The target was Transcription factor E.

Target sequence: MVEDLETSLFLEYARRKIAFEYDNEEMGELAVKILKTLSERNEAIPDETLALILGISATEIRRILHVMHRAGLVGLVRESTDQYRYEYKWFINKDFIRKFLIQHINNVVTKLMHRMNTLSRTTLYICPTCFRGYTLDEVYEYDFKCPRDDTELVQVDVPSEITFLANVIKNLRGEEKEQ

Starting minibinder sequence: MTEEEKRRLLSFNLEILEKILEADDPAELDDALREAKRASRQLAEYLKKFANEPSSQEYVSFFYIFGKAAPQ

Modelled complex:
Amino acid sequence: MVEDLETSLFLEYARRKIAFEYDNEEMGELAVKILKTLSERNEAIPDETLALILGISATEIRRILHVMHRAGLVGLVRESTDQYRYEYKWFINKDFIRKFLIQHINNVVTKLMHRMNTLSRTTLYICPTCFRGYTLDEVYEYDFKCPRDDTELVQVDVPSEITFLANVIKNLRGEEKEQ
Amino acid sequence: MTEEEKRRLLSFNLEILEKILEADDPAELDDALREAKRASRQLAEYLKKFANEPSSQEYVSFFYIFGKAAPQ
């Protein structure tokens, strides 16, 4: 069974995020199982149904689903069962995954574009030992030496860095540039 | 490409993207980007063995997000 790249990327993101939240690789794998189960269905399903399918306790599935929801990894809908009751159902689909990935990529692109703008307007030096950057004012204050390790500061090739960042942004957006 | 190799490539790129997002100042962002450049060069030779494998091309192209070389 072949998964497309977007789904594979989303599942790996979820695995890493949940494993980190719990400090437990097995919880990351459980998150992937939950997401695969949800992605194979065309409808939102209750947590009790997921517990039955996966063979784990309802308490455990509810706990991880809420952690996953807070992380934006799973959709939640509230459906009325009668006039005074609601049932919570969980879902994921291709549209959900695509929207999540687009938002994530846009956040990265925004940071990179901001960095490009600040680089284009500044003279920047870097410590080749600890790699911290310094403005021209700071470089004069520190007499061209890193205040942490006394290494001589080196001027950054700003045009080269801007070109690199522009290429990363194009790659993240799926744009191709012929040269 | 094995499923394990695919997962490792995805995880590599995700770690870099997460470091970019979590960076609070220019120094942390520059560190993440420098790591991306270095790691990209280290893995370039490894990825060449998949150049003639059509099923791997999406994954190879994704890895080159941070590299200057594009798959041919």

All structures, and all judgments of whether a mutation strengthened, weakened or preserved binding, were computed rather than measured.

## Round 1: L10I and F66N

In the starting design, the binder's L10 in helix 1 lay against target S8, L9 and E12, while F66, just past helix 3, touched target V168. Together, L10I and F66N were predicted to be strongly deleterious. I10 kept the same partners, but N66 made no steady contact, and packing shifted elsewhere. Losing the hydrophobic ring was a plausible cause, although neither mutation was tested alone.

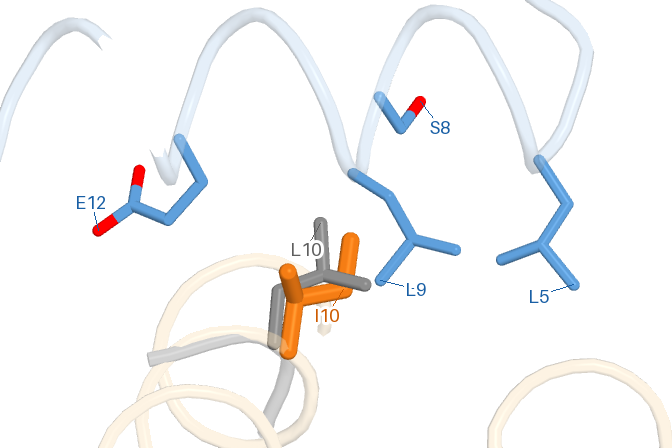
L10I near target L5, S8, L9 and E12, with the old side chain gray, the new one orange and target residues blue. The close-ups each come from a single predicted structure, whose polar contacts are dashed; the text goes by what most predictions agree on, which may be fewer bonds.

## Round 2: R7I, L21N and L33Y

The binder's R7 formed salt bridges with target E12 and E29. Farther along helix 1, L21 touched target H104, N107 and V108, while L33 in helix 2 met target L112, F164 and L165. With R7I, L21N and L33Y, predicted binding was far weaker. The variant could not be placed reliably, so lost charge pairing and disturbed packing were only possible explanations.

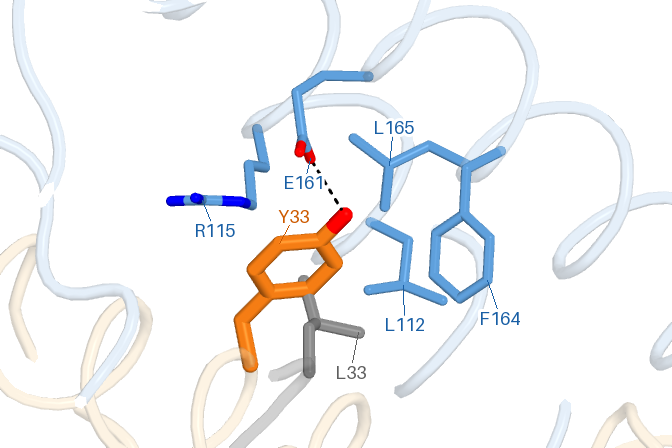
L33Y with target L112, F164 and L165.

## Round 3: I65T

In helix 3, I65 rested on target N171 and L172 and shared a backbone hydrogen bond with N171. I65T was predicted to be deleterious, and the starting design remained the current lead. The smaller, more polar threonine kept all these contacts, which left the result unexplained.

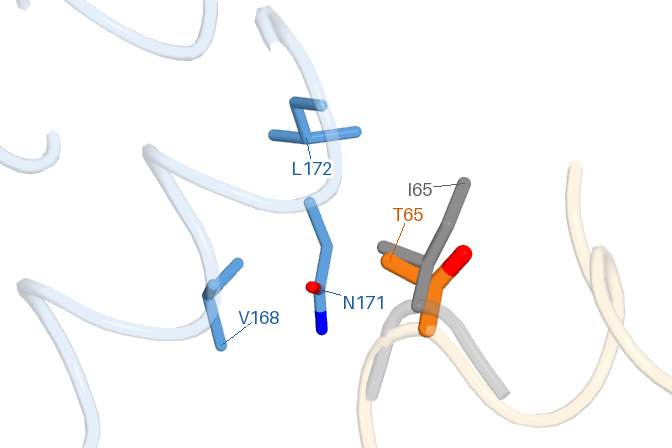
I65T beside target V168, N171 and L172.

## Round 4: L29M, E58K and F66Y

The binder's L29 (helix 2), E58 (helix 3) and F66 touched target R115, L5 and V168, respectively. Combining L29M, E58K and F66Y weakened predicted binding. M29 reached target K111 as well as R115, but K58 and Y66 only grazed the target. Looser packing there, along with lost hydrogen bonds to target K111 and S8, may have outweighed the added contact.

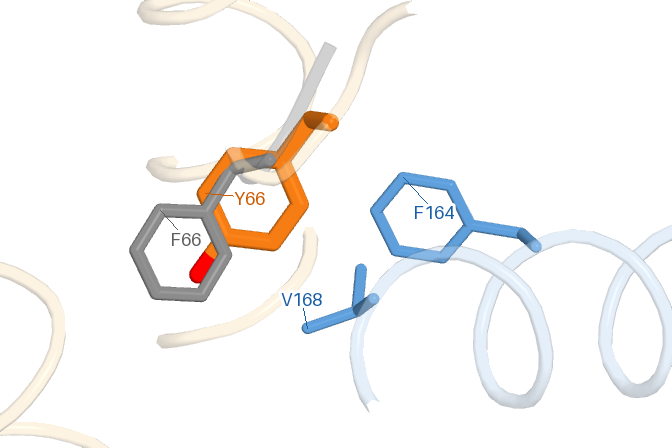
F66Y near target F164 and V168.

## Round 5: S11F, E15D and L33S

In helix 1, S11 touched target E12 and hydrogen-bonded to target R16, which the binder's E15 only brushed. L33 sat against the hydrophobic patch around target F164. The set S11F, E15D and L33S was predicted to be highly deleterious and gave no dependable model of the complex. Crowding at position 11 or lost nonpolar surface at 33 could have been responsible.

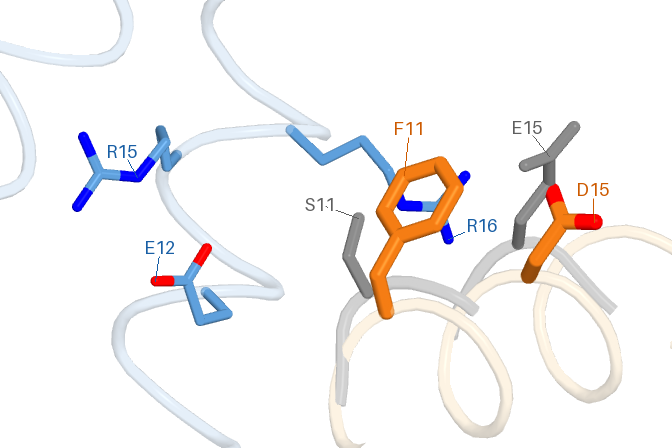
S11F and E15D with target E12, R15 and R16.

## Round 6: Y59E

Y59 in helix 3 leaned on target L5 and hydrogen-bonded to target S8. Y59E alone made predicted binding much weaker. The glutamate held no lasting contact, although the binder's F62 now reached L5. A charged side chain was probably a poor substitute for an aromatic ring against that leucine.

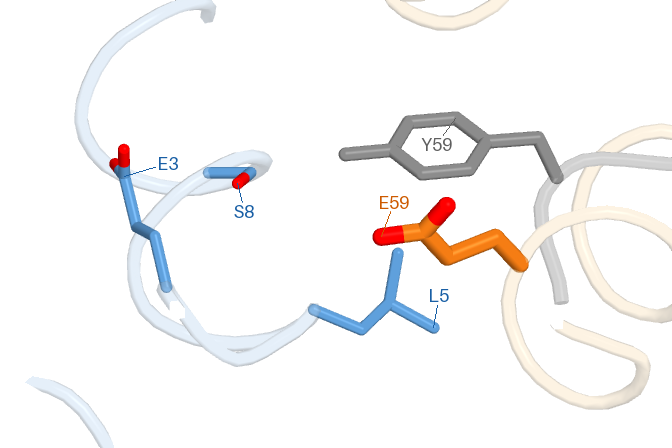
Y59E near target E3, L5 and S8.

## Round 7: L29P and R34P

Within helix 2, L29 touched target R115, while R34 lay against target F131 and hydrogen-bonded to its backbone. Predicted binding fell sharply with L29P and R34P, and no trustworthy bound arrangement emerged. Proline lacks the amide hydrogen needed for helical hydrogen bonding, so the pair may have distorted the helix itself.

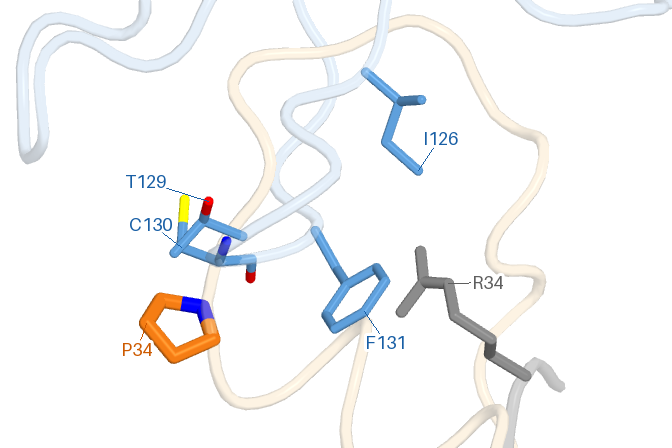
R34P, with the variant laid onto the earlier design's pose, near target I126, T129, C130 and F131.

## Round 8: A69G

A69, in the binder's C-terminal loop, had no stable target partner. A69G was predicted to be neutral and was not kept. The glycine merely brushed target N167, suggesting that this position contributed little.

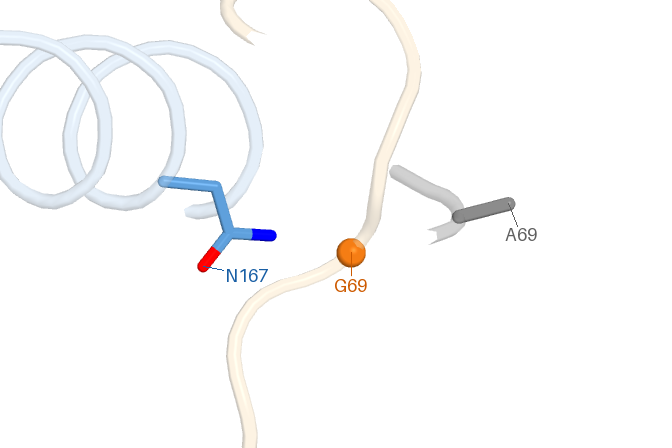
A69G near target N167, with the old binder laid onto the new pose.

## Round 9: E18D and K37R

E18 in helix 1 touched target Y13, while K37 in helix 2 formed a salt bridge with target E161 and rested on target F164. E18D with K37R left predicted binding about the same, and neither was retained. D18 paired with target R16, and R37 kept both of the lysine's partners. Preserving each charge probably made the exchanges tolerable.

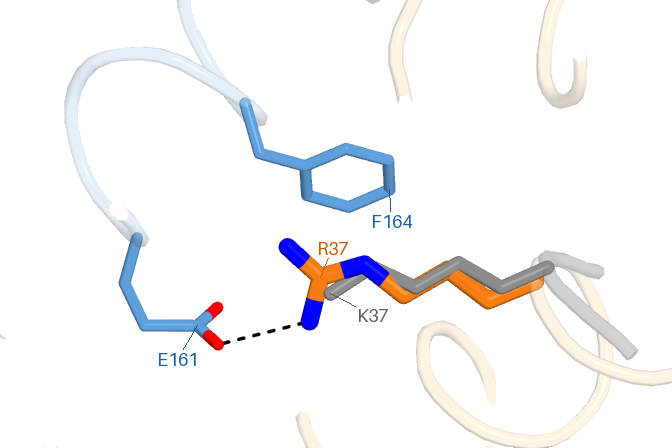
K37R beside target E161 and F164.

## Round 10: L14G, L17F and I20E

Along helix 1, L14 nestled among target L9, E12, Y13 and R16, and both L17 and I20 touched target V108. L14G, L17F and I20E were jointly predicted to be severely deleterious, leaving the starting design as the current lead. The binder's placement became uncertain. Removing a side chain, enlarging another and charging a third likely disrupted this hydrophobic face, though their effects could not be separated.

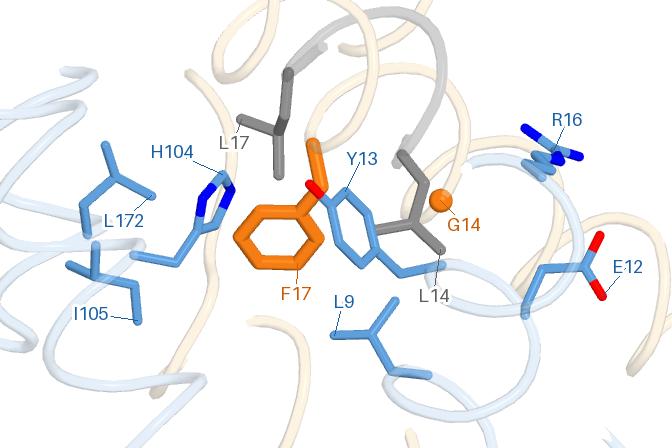
L14G and L17F with target L9, E12, Y13, R16, H104 and I105.

## Round 11: L10M, N13Y and A27Q

The binder's L10 touched target S8, L9 and E12, while N13, a helical turn away, had no steady partner. A27 in helix 2 lay against target R132. The combination of L10M, N13Y and A27Q was predicted to be beneficial and became the current lead.

M10 kept the leucine's partners, and the binder's new Y13 reached target L9. Q27 still touched R132 and added hydrogen bonds to the backbone of target F131 and G133. These additions may have outweighed contacts lost elsewhere with target E12 and S8, but no single mutation could be credited.

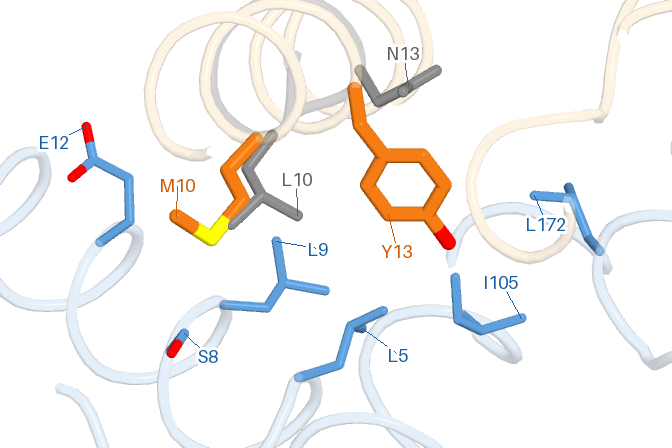
L10M and N13Y among target S8, L9, E12 and L172.

## Round 12: F62L and K68D

F62 in helix 3 covered target L5 and L9, whereas the binder's loop residue K68 made no persistent contact. Predicted binding was stronger with F62L and K68D, and both were carried forward. L62 retained both partners, and D68 only grazed target F164. Other contacts came and went, including the loss of salt bridges to target R16 and E161, so the source of the gain was unclear.

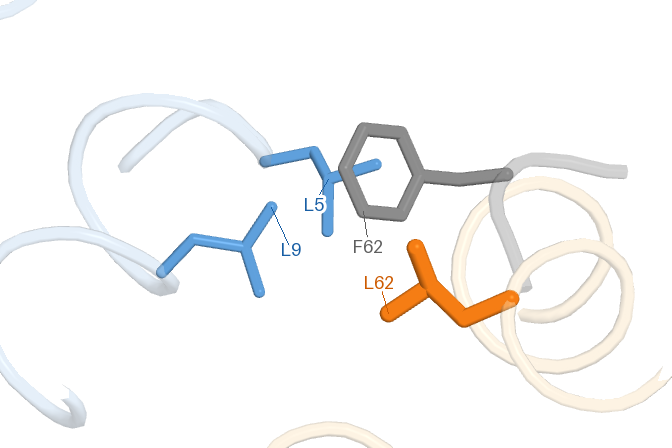
F62L beside target L5 and L9, with the old binder laid onto the new pose.

## Round 13: Y59F and I65T

In the current lead, Y59 touched target L5 and hydrogen-bonded to target S8, while I65 met target N171 and L172. Y59F with I65T was predicted to be neutral, and the pair was not adopted. F59 lay against L5 and S8 without the hydrogen bond, and T65 kept the isoleucine's contacts. Set beside Y59E, this suggested that the ring mattered more than its hydroxyl.

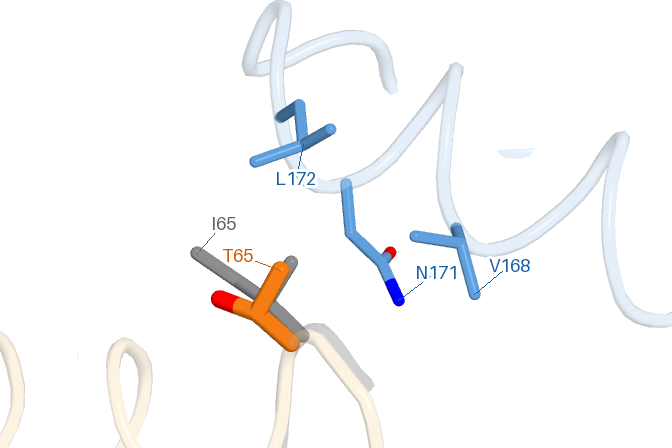
I65T with target V168, N171 and L172.

## Round 14: N52D and A69G

The binder's loop residues N52 and A69 both lacked steady target contacts. N52D and A69G left predicted binding essentially unchanged and were set aside. Neither replacement engaged the target, which probably accounted for the result.

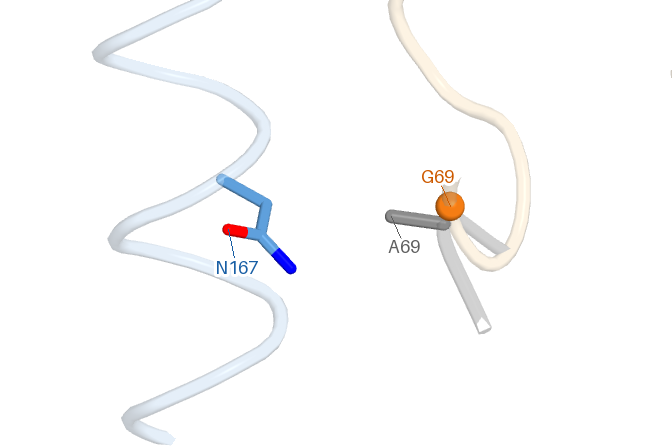
A69G near target N167.

## Round 15: I65T

The binder's I65 still rested on target N171 and L172, with a backbone hydrogen bond to N171. On its own, I65T was now predicted to be beneficial, and it entered the current lead. T65 preserved those contacts. Elsewhere, the binder's S11 hydrogen-bonded to target R16 instead of E12, K37 regained target E161, and F66 reached target L172, while Y59 lost its hydrogen bond and L62 left target L5.

Since the same mutation had weakened predicted binding in round 3, its effect apparently depended on the surrounding sequence. Its own contacts did not explain the reversal.

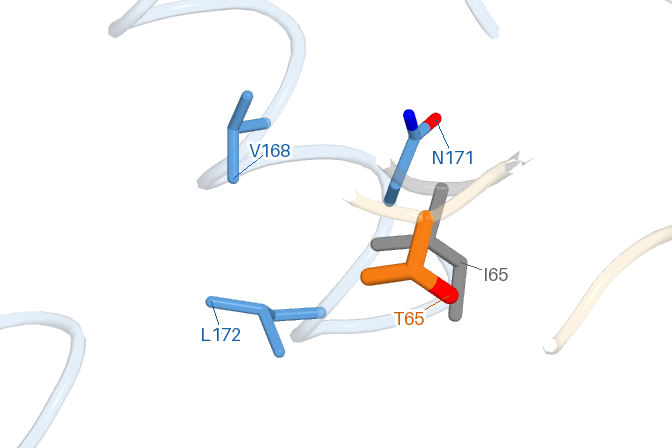
I65T alongside target V168, N171 and L172.

## Round 16: E18Y

In the model of the current lead, E18 formed a salt bridge with target R16. E18Y gave weaker predicted binding and was dropped. Y18 found no steady partner, and the binder's S11 and L14 also lost R16, although its E15 now paired with that arginine. Given the tolerance of aspartate in round 9, position 18 seemed to favor a negative charge.

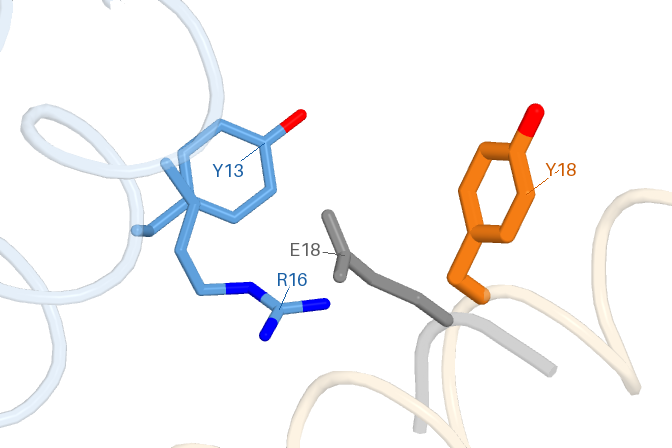
E18Y near target Y13 and R16.

## Round 17: L62Q and F66R

The binder's L62 touched target L9, and F66 lay across target V168 and L172. L62Q with F66R was predicted to be strongly deleterious, and the current lead stood. No reliable complex was obtained. Polar and charged groups probably suited these nonpolar surfaces poorly, though either mutation could have dominated.

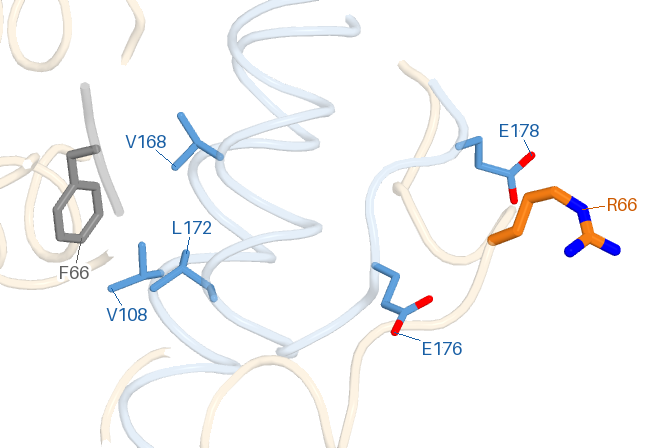
F66R, with the variant laid onto the earlier design's pose, near target V108, V168 and L172.

## The final design

The best design carried L10M, N13Y, A27Q, F62L, I65T and K68D. Its predicted binding was far stronger than that of the starting design, and its interface was modelled with confidence.

Final sequence: MTEEEKRRLMSFYLEILEKILEADDPQELDDALREAKRASRQLAEYLKKFANEPSSQEYVSLFYTFGDAAPQ

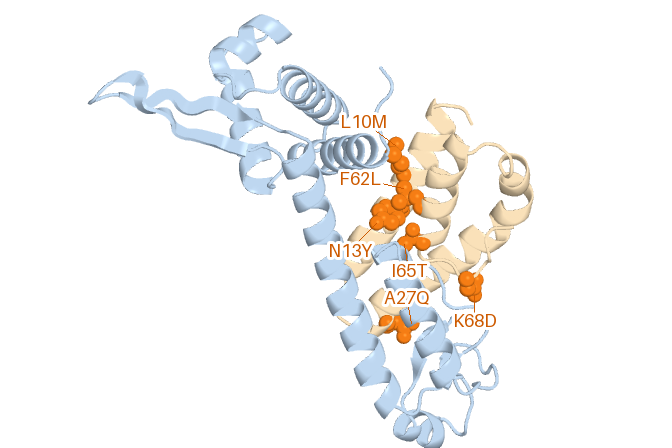
The whole final complex, with the target pale blue, the binder pale orange and side chains that differ from the start as orange spheres.

## What the predictions favored

The predictions favored a broad hydrophobic face across the binder's three helices. In helix 1, M10, Y13 and L14 gathered around target L9, while L17, I20 and L21 covered target V108. The binder's L33 met target F164, an aromatic ring at 59 met target L5, L62 met target L9, and F66 met target V168 and L172. Of these positions, only 59 was mutated alone, so the others rested on modelled contacts and combined mutations.

Around that face, the favored design offered complementary polar groups: acidic residues at 18 and 30 for target R16 and R115, basic residues at 7 and 37 for target E12 and E161, and glutamine at 27 for the target backbone at F131 and G133. Threonine at 65 was favored only once other mutations were present, while loop positions 52 and 69 tolerated the changes tried.

The predictions argued against placing a negative charge at 59 or removing the one at 18. They also disfavored combinations that put prolines in helix 2, or glycine, polar or charged side chains in place of the hydrophobic residues at 14, 20, 21, 33, 62 and 66.